Scientist: The target is aminoglycoside 6-adenylyltransferase, from the Terrabacteria group: MRSEQEMLELIVHTAKDNDHIRAAMINGSRVNPNAQRDIFQDFDIIYFVTDIDSFTNDHTWIERFGEIMILQMPEAMGDPPATNDGHFAYLMQFMDGNRIDLTLFSLAKLSEF

The starting nanobody, numbered sequentially along its chain, is: DVQLVESGGGSVQAGGSLRLSCAASGRTFDIITMAWFRQAPGKEREFVVAIVTFFGVTSYADSVKGRFTISVDNAKDTVYLQMNSLKPEDTAVYYCAADRWDFPPHTKTYYWGLGTQVTVSS

Colleague: All structures here are generated by a model, and the binding effects are predicted from them rather than measured.

Scientist: What does D99L+H106R do in the binder's CDR3?

Colleague: Computed binding is essentially unchanged, so the starting design remains the running best. Leucine rests against the target's F105 and F113, which aspartate only grazes. Arginine keeps histidine's hydrogen bond to target T103 but loses its close fit against D101 and T103. A gain and a loss may be cancelling.

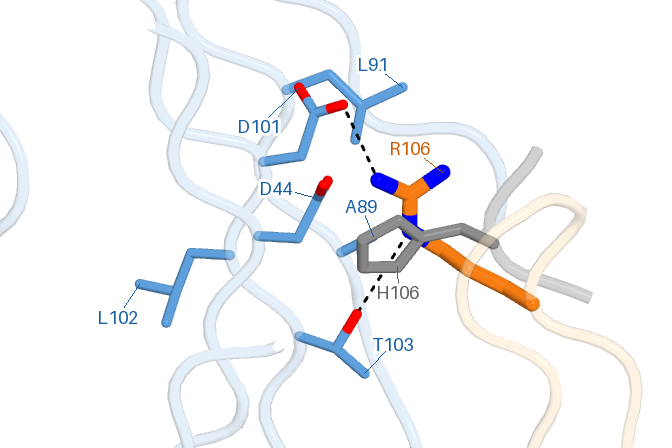
H106R near target D44, D101 and T103, with the old side chain gray, the new one orange and target residues blue. Each close-up shows one of several predicted models, with close polar atoms joined by dashes; the text counts only contacts that most of the models share.

Scientist: And T33V+D99L+F103W?

Colleague: The modelled interface improves, making this the running best. V33 in CDR1 adds target L110 to threonine's contact with F113, and L99 again meets F105 and F113. The larger ring of W103 keeps target D44 and I46 and extends to M25, N27 and I45. Fuller coverage of a largely nonpolar surface plausibly outweighs the lost hydrogen bond from binder H106 to T103, though no single mutation can be credited.

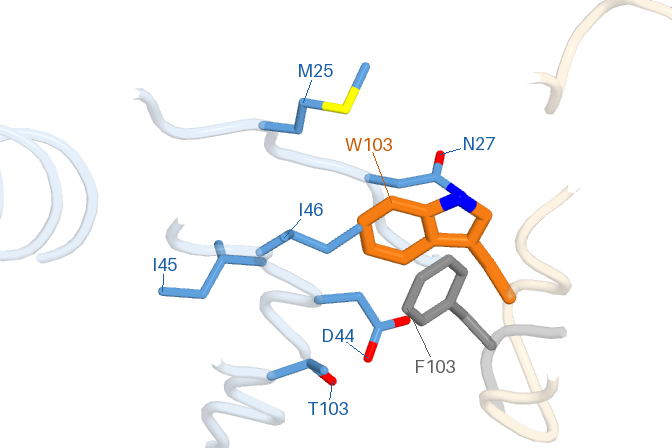
F103W beside target M25, N27, D44, I45 and I46.

Scientist: With those carried forward, what about V52W+W103Y+H106Y?

Colleague: It is predicted to bind far worse, and no reliable placement on the target emerges. In the running best, V52 in CDR2 touches target F48, W103 spans the strands around I46, and H106 lies against D101. Tryptophan may be too bulky at 52, but there are no new contacts to check that against.

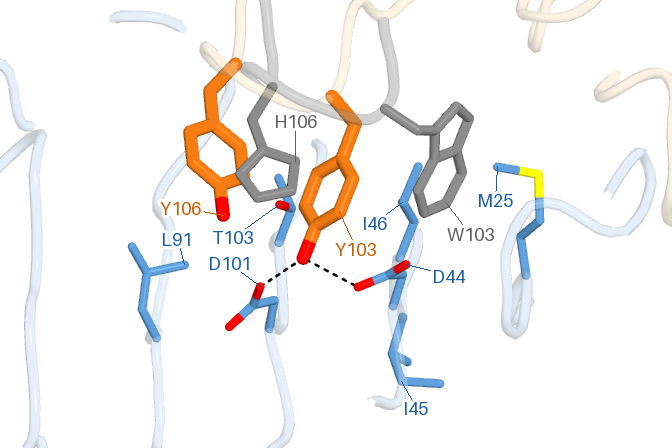
W103Y and H106Y with target M25, D44, I46 and D101.

Scientist: How does V57I fare alone?

Colleague: It is expected to be a much stronger binder and becomes the running best. This CDR2 position touches target L107 before and after. Elsewhere, binder V33 gains F105 and F55 regains F48, while A50 slips away from L110. The gain belongs to this mutation, perhaps because the slightly longer side chain seats the neighbouring loops better.

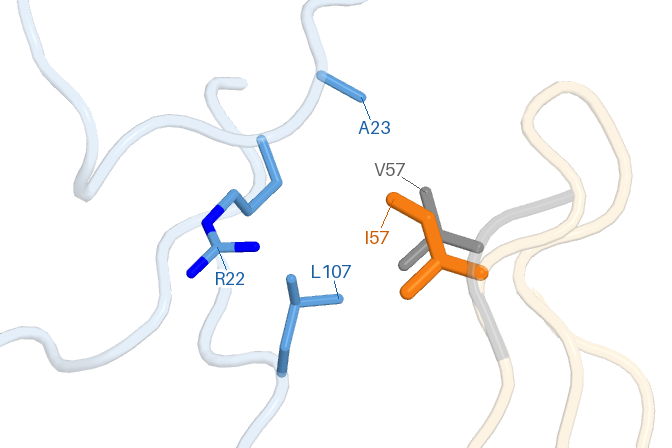
V57I near target R22, A23 and L107.

Scientist: Building on I57, what happens with F55L+S59N in CDR2?

Colleague: Computed binding goes down sharply. F55 covers target A23, M25 and F48, whereas leucine misses A23. N59 exchanges serine's contact with L110 for a hydrogen bond to the L107 backbone. Binder I32 also loses F48, so the new bond seems poor compensation for looser nonpolar contact.

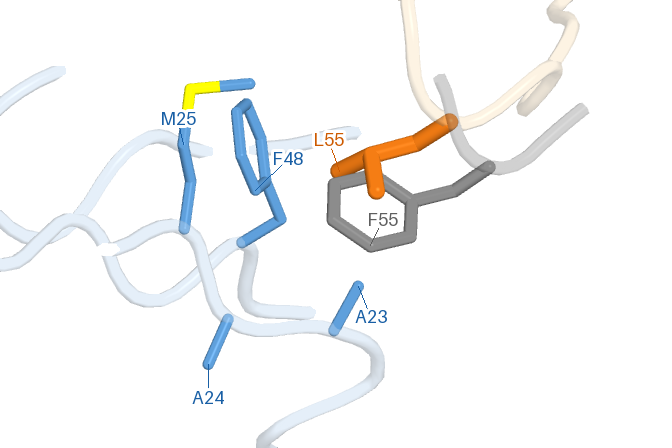
F55L against target A23, M25 and F48.

Scientist: What of F55R+I57V+A97S?

Colleague: That is a much poorer predicted binder. Arginine retains only A23 of phenylalanine's partners, and V57 touches target R22 but no longer L107. S97 in CDR3 still meets F113, as alanine does. Reversing V57I probably costs something, as may putting a charge beside nonpolar M25 and F48.

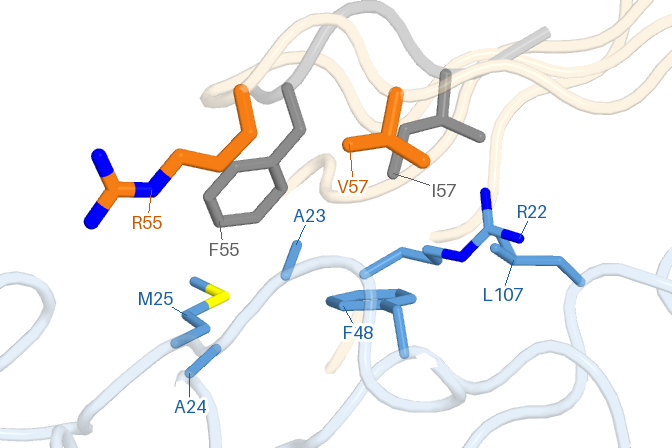
F55R and I57V with target R22, A23, M25, F48 and L107.

Scientist: And A35V+F55N?

Colleague: The modelled interface deteriorates severely, leaving no dependable bound arrangement. A35 in CDR1 normally sits against target F113, where a branched valine might crowd it. Small, polar asparagine is also an unlikely substitute for the ring covering A23, M25 and F48. Either could be responsible.

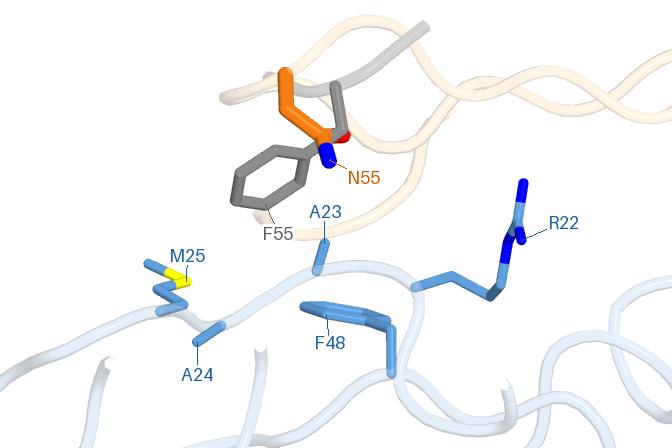
F55N near target A23, M25 and F48.

Scientist: Where does S59F+W103E land?

Colleague: It is expected to be a far weaker binder, and its position on the target is uncertain. Phenylalanine adds considerable bulk where serine meets target L110. Glutamate removes the broad ring over M25 and I46 and could bring a negative charge near D44. Both explanations rest on the old contacts alone.

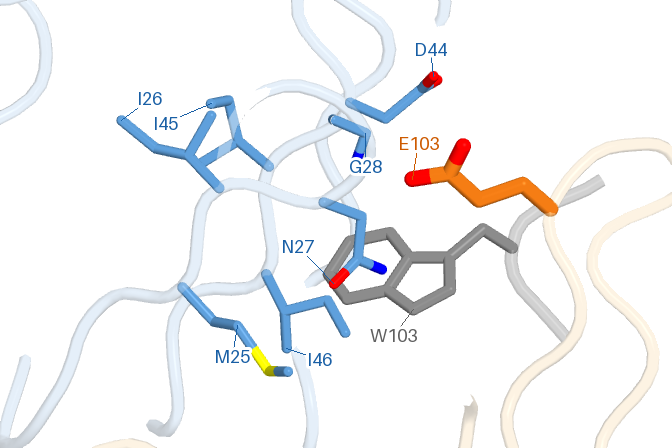
W103E with target M25, N27, D44 and I46.

Scientist: What does I32S+V52M do?

Colleague: Computed binding drops steeply. I32 in CDR1 nestles among target M25, F48 and F105, while serine only brushes M25. M52 keeps valine's partners, F48 and L110, but binder F54 loses M25 and F55 loses F48. Shrinking residue 32 may hollow out this hydrophobic cluster, although methionine could disturb it too.

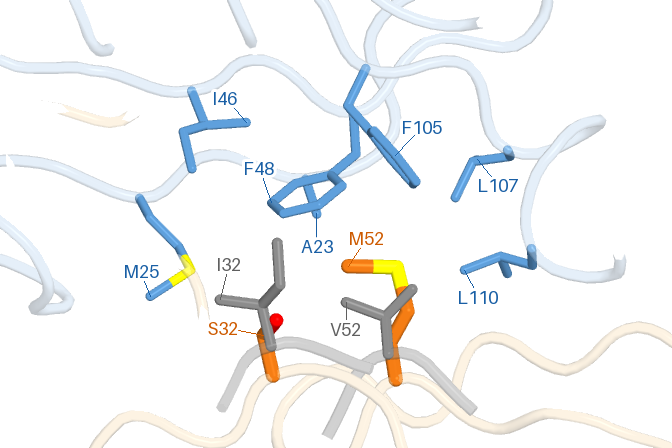
V52M and I32S among target M25, F48, F105 and L110.

Scientist: How about S59N+A97Y?

Colleague: It is predicted to bind much worse. N59 again leaves target L110 and hydrogen-bonds to the L107 backbone. Y97 touches L110 instead of alanine's partner F113, and binder V33 loses both of those target residues. This suggests that the large ring disrupts the fit around F113, though asparagine may contribute.

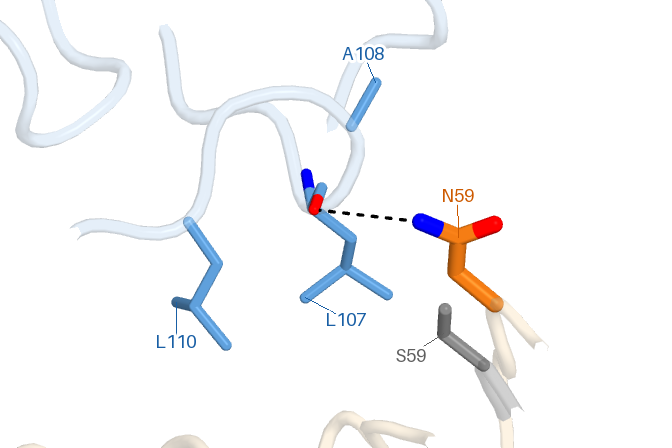
S59N beside target L107, A108 and L110.

Scientist: And R100K+P105R in CDR3?

Colleague: This is a better predicted binder and takes over as the running best. Neither position makes a lasting contact with the target before or after, and binder K108 loses a hydrogen bond to target H87. The contacts don't explain the gain. Replacing proline might alter the loop's shape, but that is conjecture.

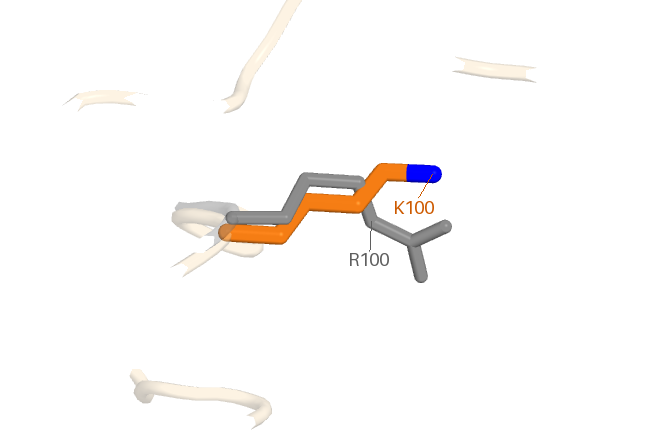
R100K, with no target residue close enough to be drawn.

Scientist: Keeping that pair, what comes of V52W+W101N+Y110G?

Colleague: The modelled interface deteriorates drastically, and the binder finds no convincing position. Two CDR3 rings disappear: W101, which lies across target I46, H87, T103 and F105, and Y110, which touches F113. Tryptophan also replaces the compact valine between F48 and L110. Lost aromatic surface and crowding are both plausible causes.

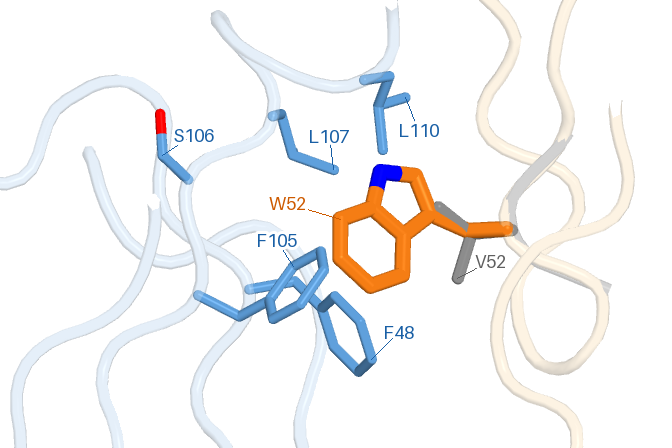
V52W laid onto the earlier design's pose, with target F48, F105, L107 and L110.

Scientist: What about A50K+I57V+S59T, all in CDR2?

Colleague: Computed binding goes down a long way. A50 hardly reaches target L110, whereas lysine touches L107 and hydrogen-bonds to the S106 backbone. V57 keeps isoleucine's partners, R22 and L107, and T59 trades L110 for a bond to the L107 backbone. Binder V33 and V52 also lose L110, so uncovering that leucine may cost more than the new bonds return.

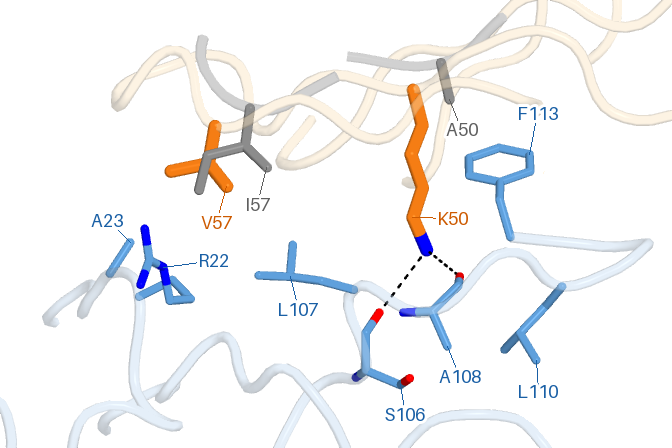
A50K and I57V near target R22, S106, L107 and L110.

Scientist: And A97G+L99F?

Colleague: It is expected to be a much weaker binder. Without alanine's methyl group, residue 97 scarcely meets target F113. F99 has the same partners as leucine, F105 and F113. Glycine may leave a gap or loosen the base of CDR3, or the ring may fit less well; the contacts hardly account for so large a drop.

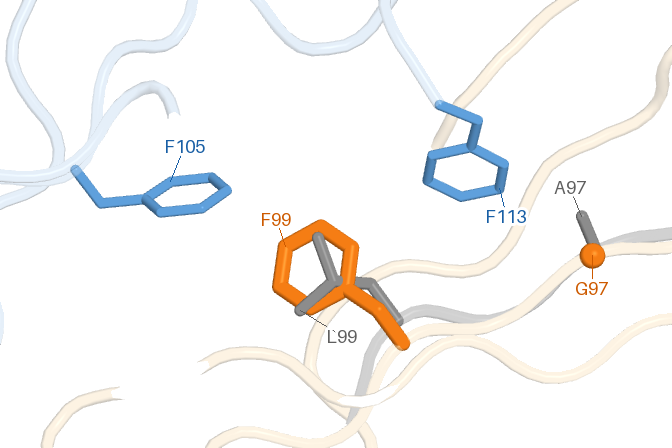
L99F and A97G beside target F105 and F113.

Scientist: How does A35K+F55L come out?

Colleague: It is a far poorer predicted binder. Lysine replaces alanine's nonpolar contact with target F113 by hydrogen bonds to the L110 and F113 backbone. Binder V33, F37 and A97 all lose F113, as though the long side chain displaces it. L55 again covers less than phenylalanine, this time missing M25.

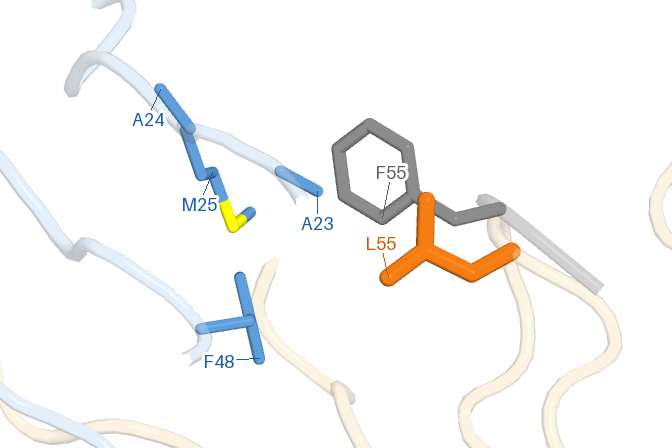
F55L with target A23, A24, M25 and F48.

Scientist: What happens with V33S+A35S+I57E?

Colleague: That is predicted to bind far worse. V33 touches target F105, L110 and F113, but serine only skims L110, and S35 lets go of F113. E57 forms a salt bridge with R22 while giving up L107. An exposed charge pair probably cannot repay so much lost hydrophobic contact.

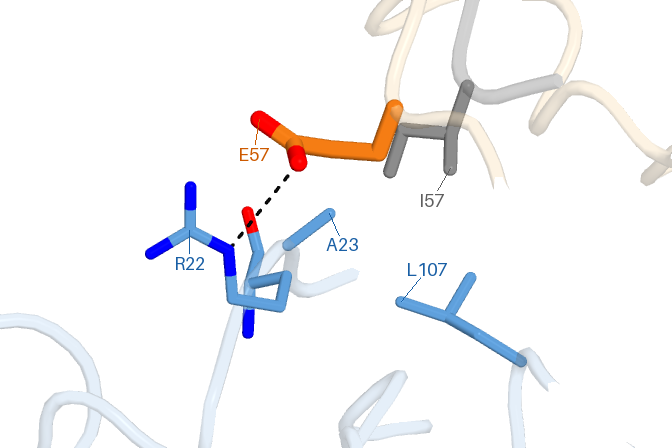
I57E near target R22, A23 and L107.

Scientist: And A35Y+F55V+Y110H?

Colleague: Computed binding goes down, though less steeply. Y35 keeps contact with target F113 and adds a hydrogen bond to the L110 backbone, and H110 still touches F113 as tyrosine does. However, binder V33 and L99 lose F113, and V55 holds A23 without M25 or F48. Thinner coverage of both patches is a likely cause.

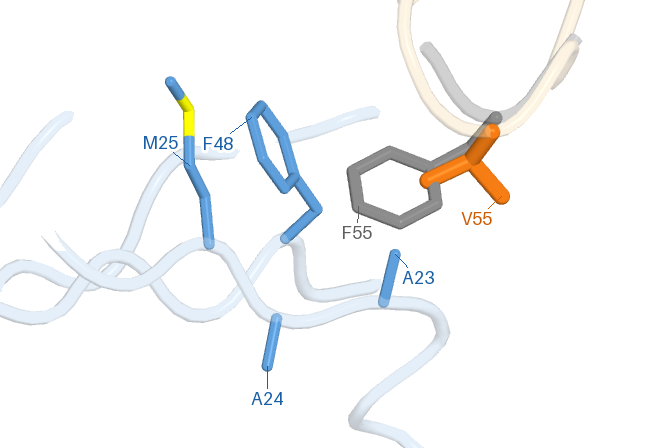
F55V against target A23, M25 and F48.

Scientist: Which design is best overall?

Colleague: The one carrying T33V+V57I+D99L+R100K+F103W+P105R. It is predicted to bind far better than the start, with a confidently modelled interface: DVQLVESGGGSVQAGGSLRLSCAASGRTFDIIVMAWFRQAPGKEREFVVAIVTFFGITSYADSVKGRFTISVDNAKDTVYLQMNSLKPEDTAVYYCAALKWDWPRHTKTYYWGLGTQVTVSS

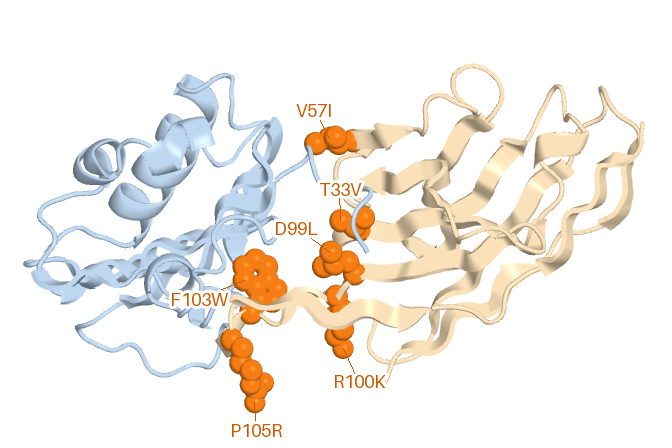
The final complex, with the target pale blue, the binder pale orange and side chains that differ from the start as orange spheres.

Scientist: So what does this target want from a binder?

Colleague: The predictions favor close-fitting hydrophobic coverage. Over the target's strands, around M25, I46, F48 and F105, that means aliphatic I32 and V52 with aromatic F55, W101 and W103 on the binder. Around target F113, they favor small A35 and A97, medium-sized V33 and L99, and the rings of F37, Y110 and W112. Isoleucine at binder 57, beside target R22 and L107, has the clearest individual support, and serine suits 59 beside L110. Binder H106 and K108 supply polar contacts to target D44 and D85, while K100 and R105 are favored together for unclear reasons.

The predictions argue against removing the ring at 55, enlarging 52, replacing the alanines at 35 and 97, or trading nonpolar contact for a hydrogen bond or salt bridge. Those warnings come from combined mutations, so each is less certain for any one position.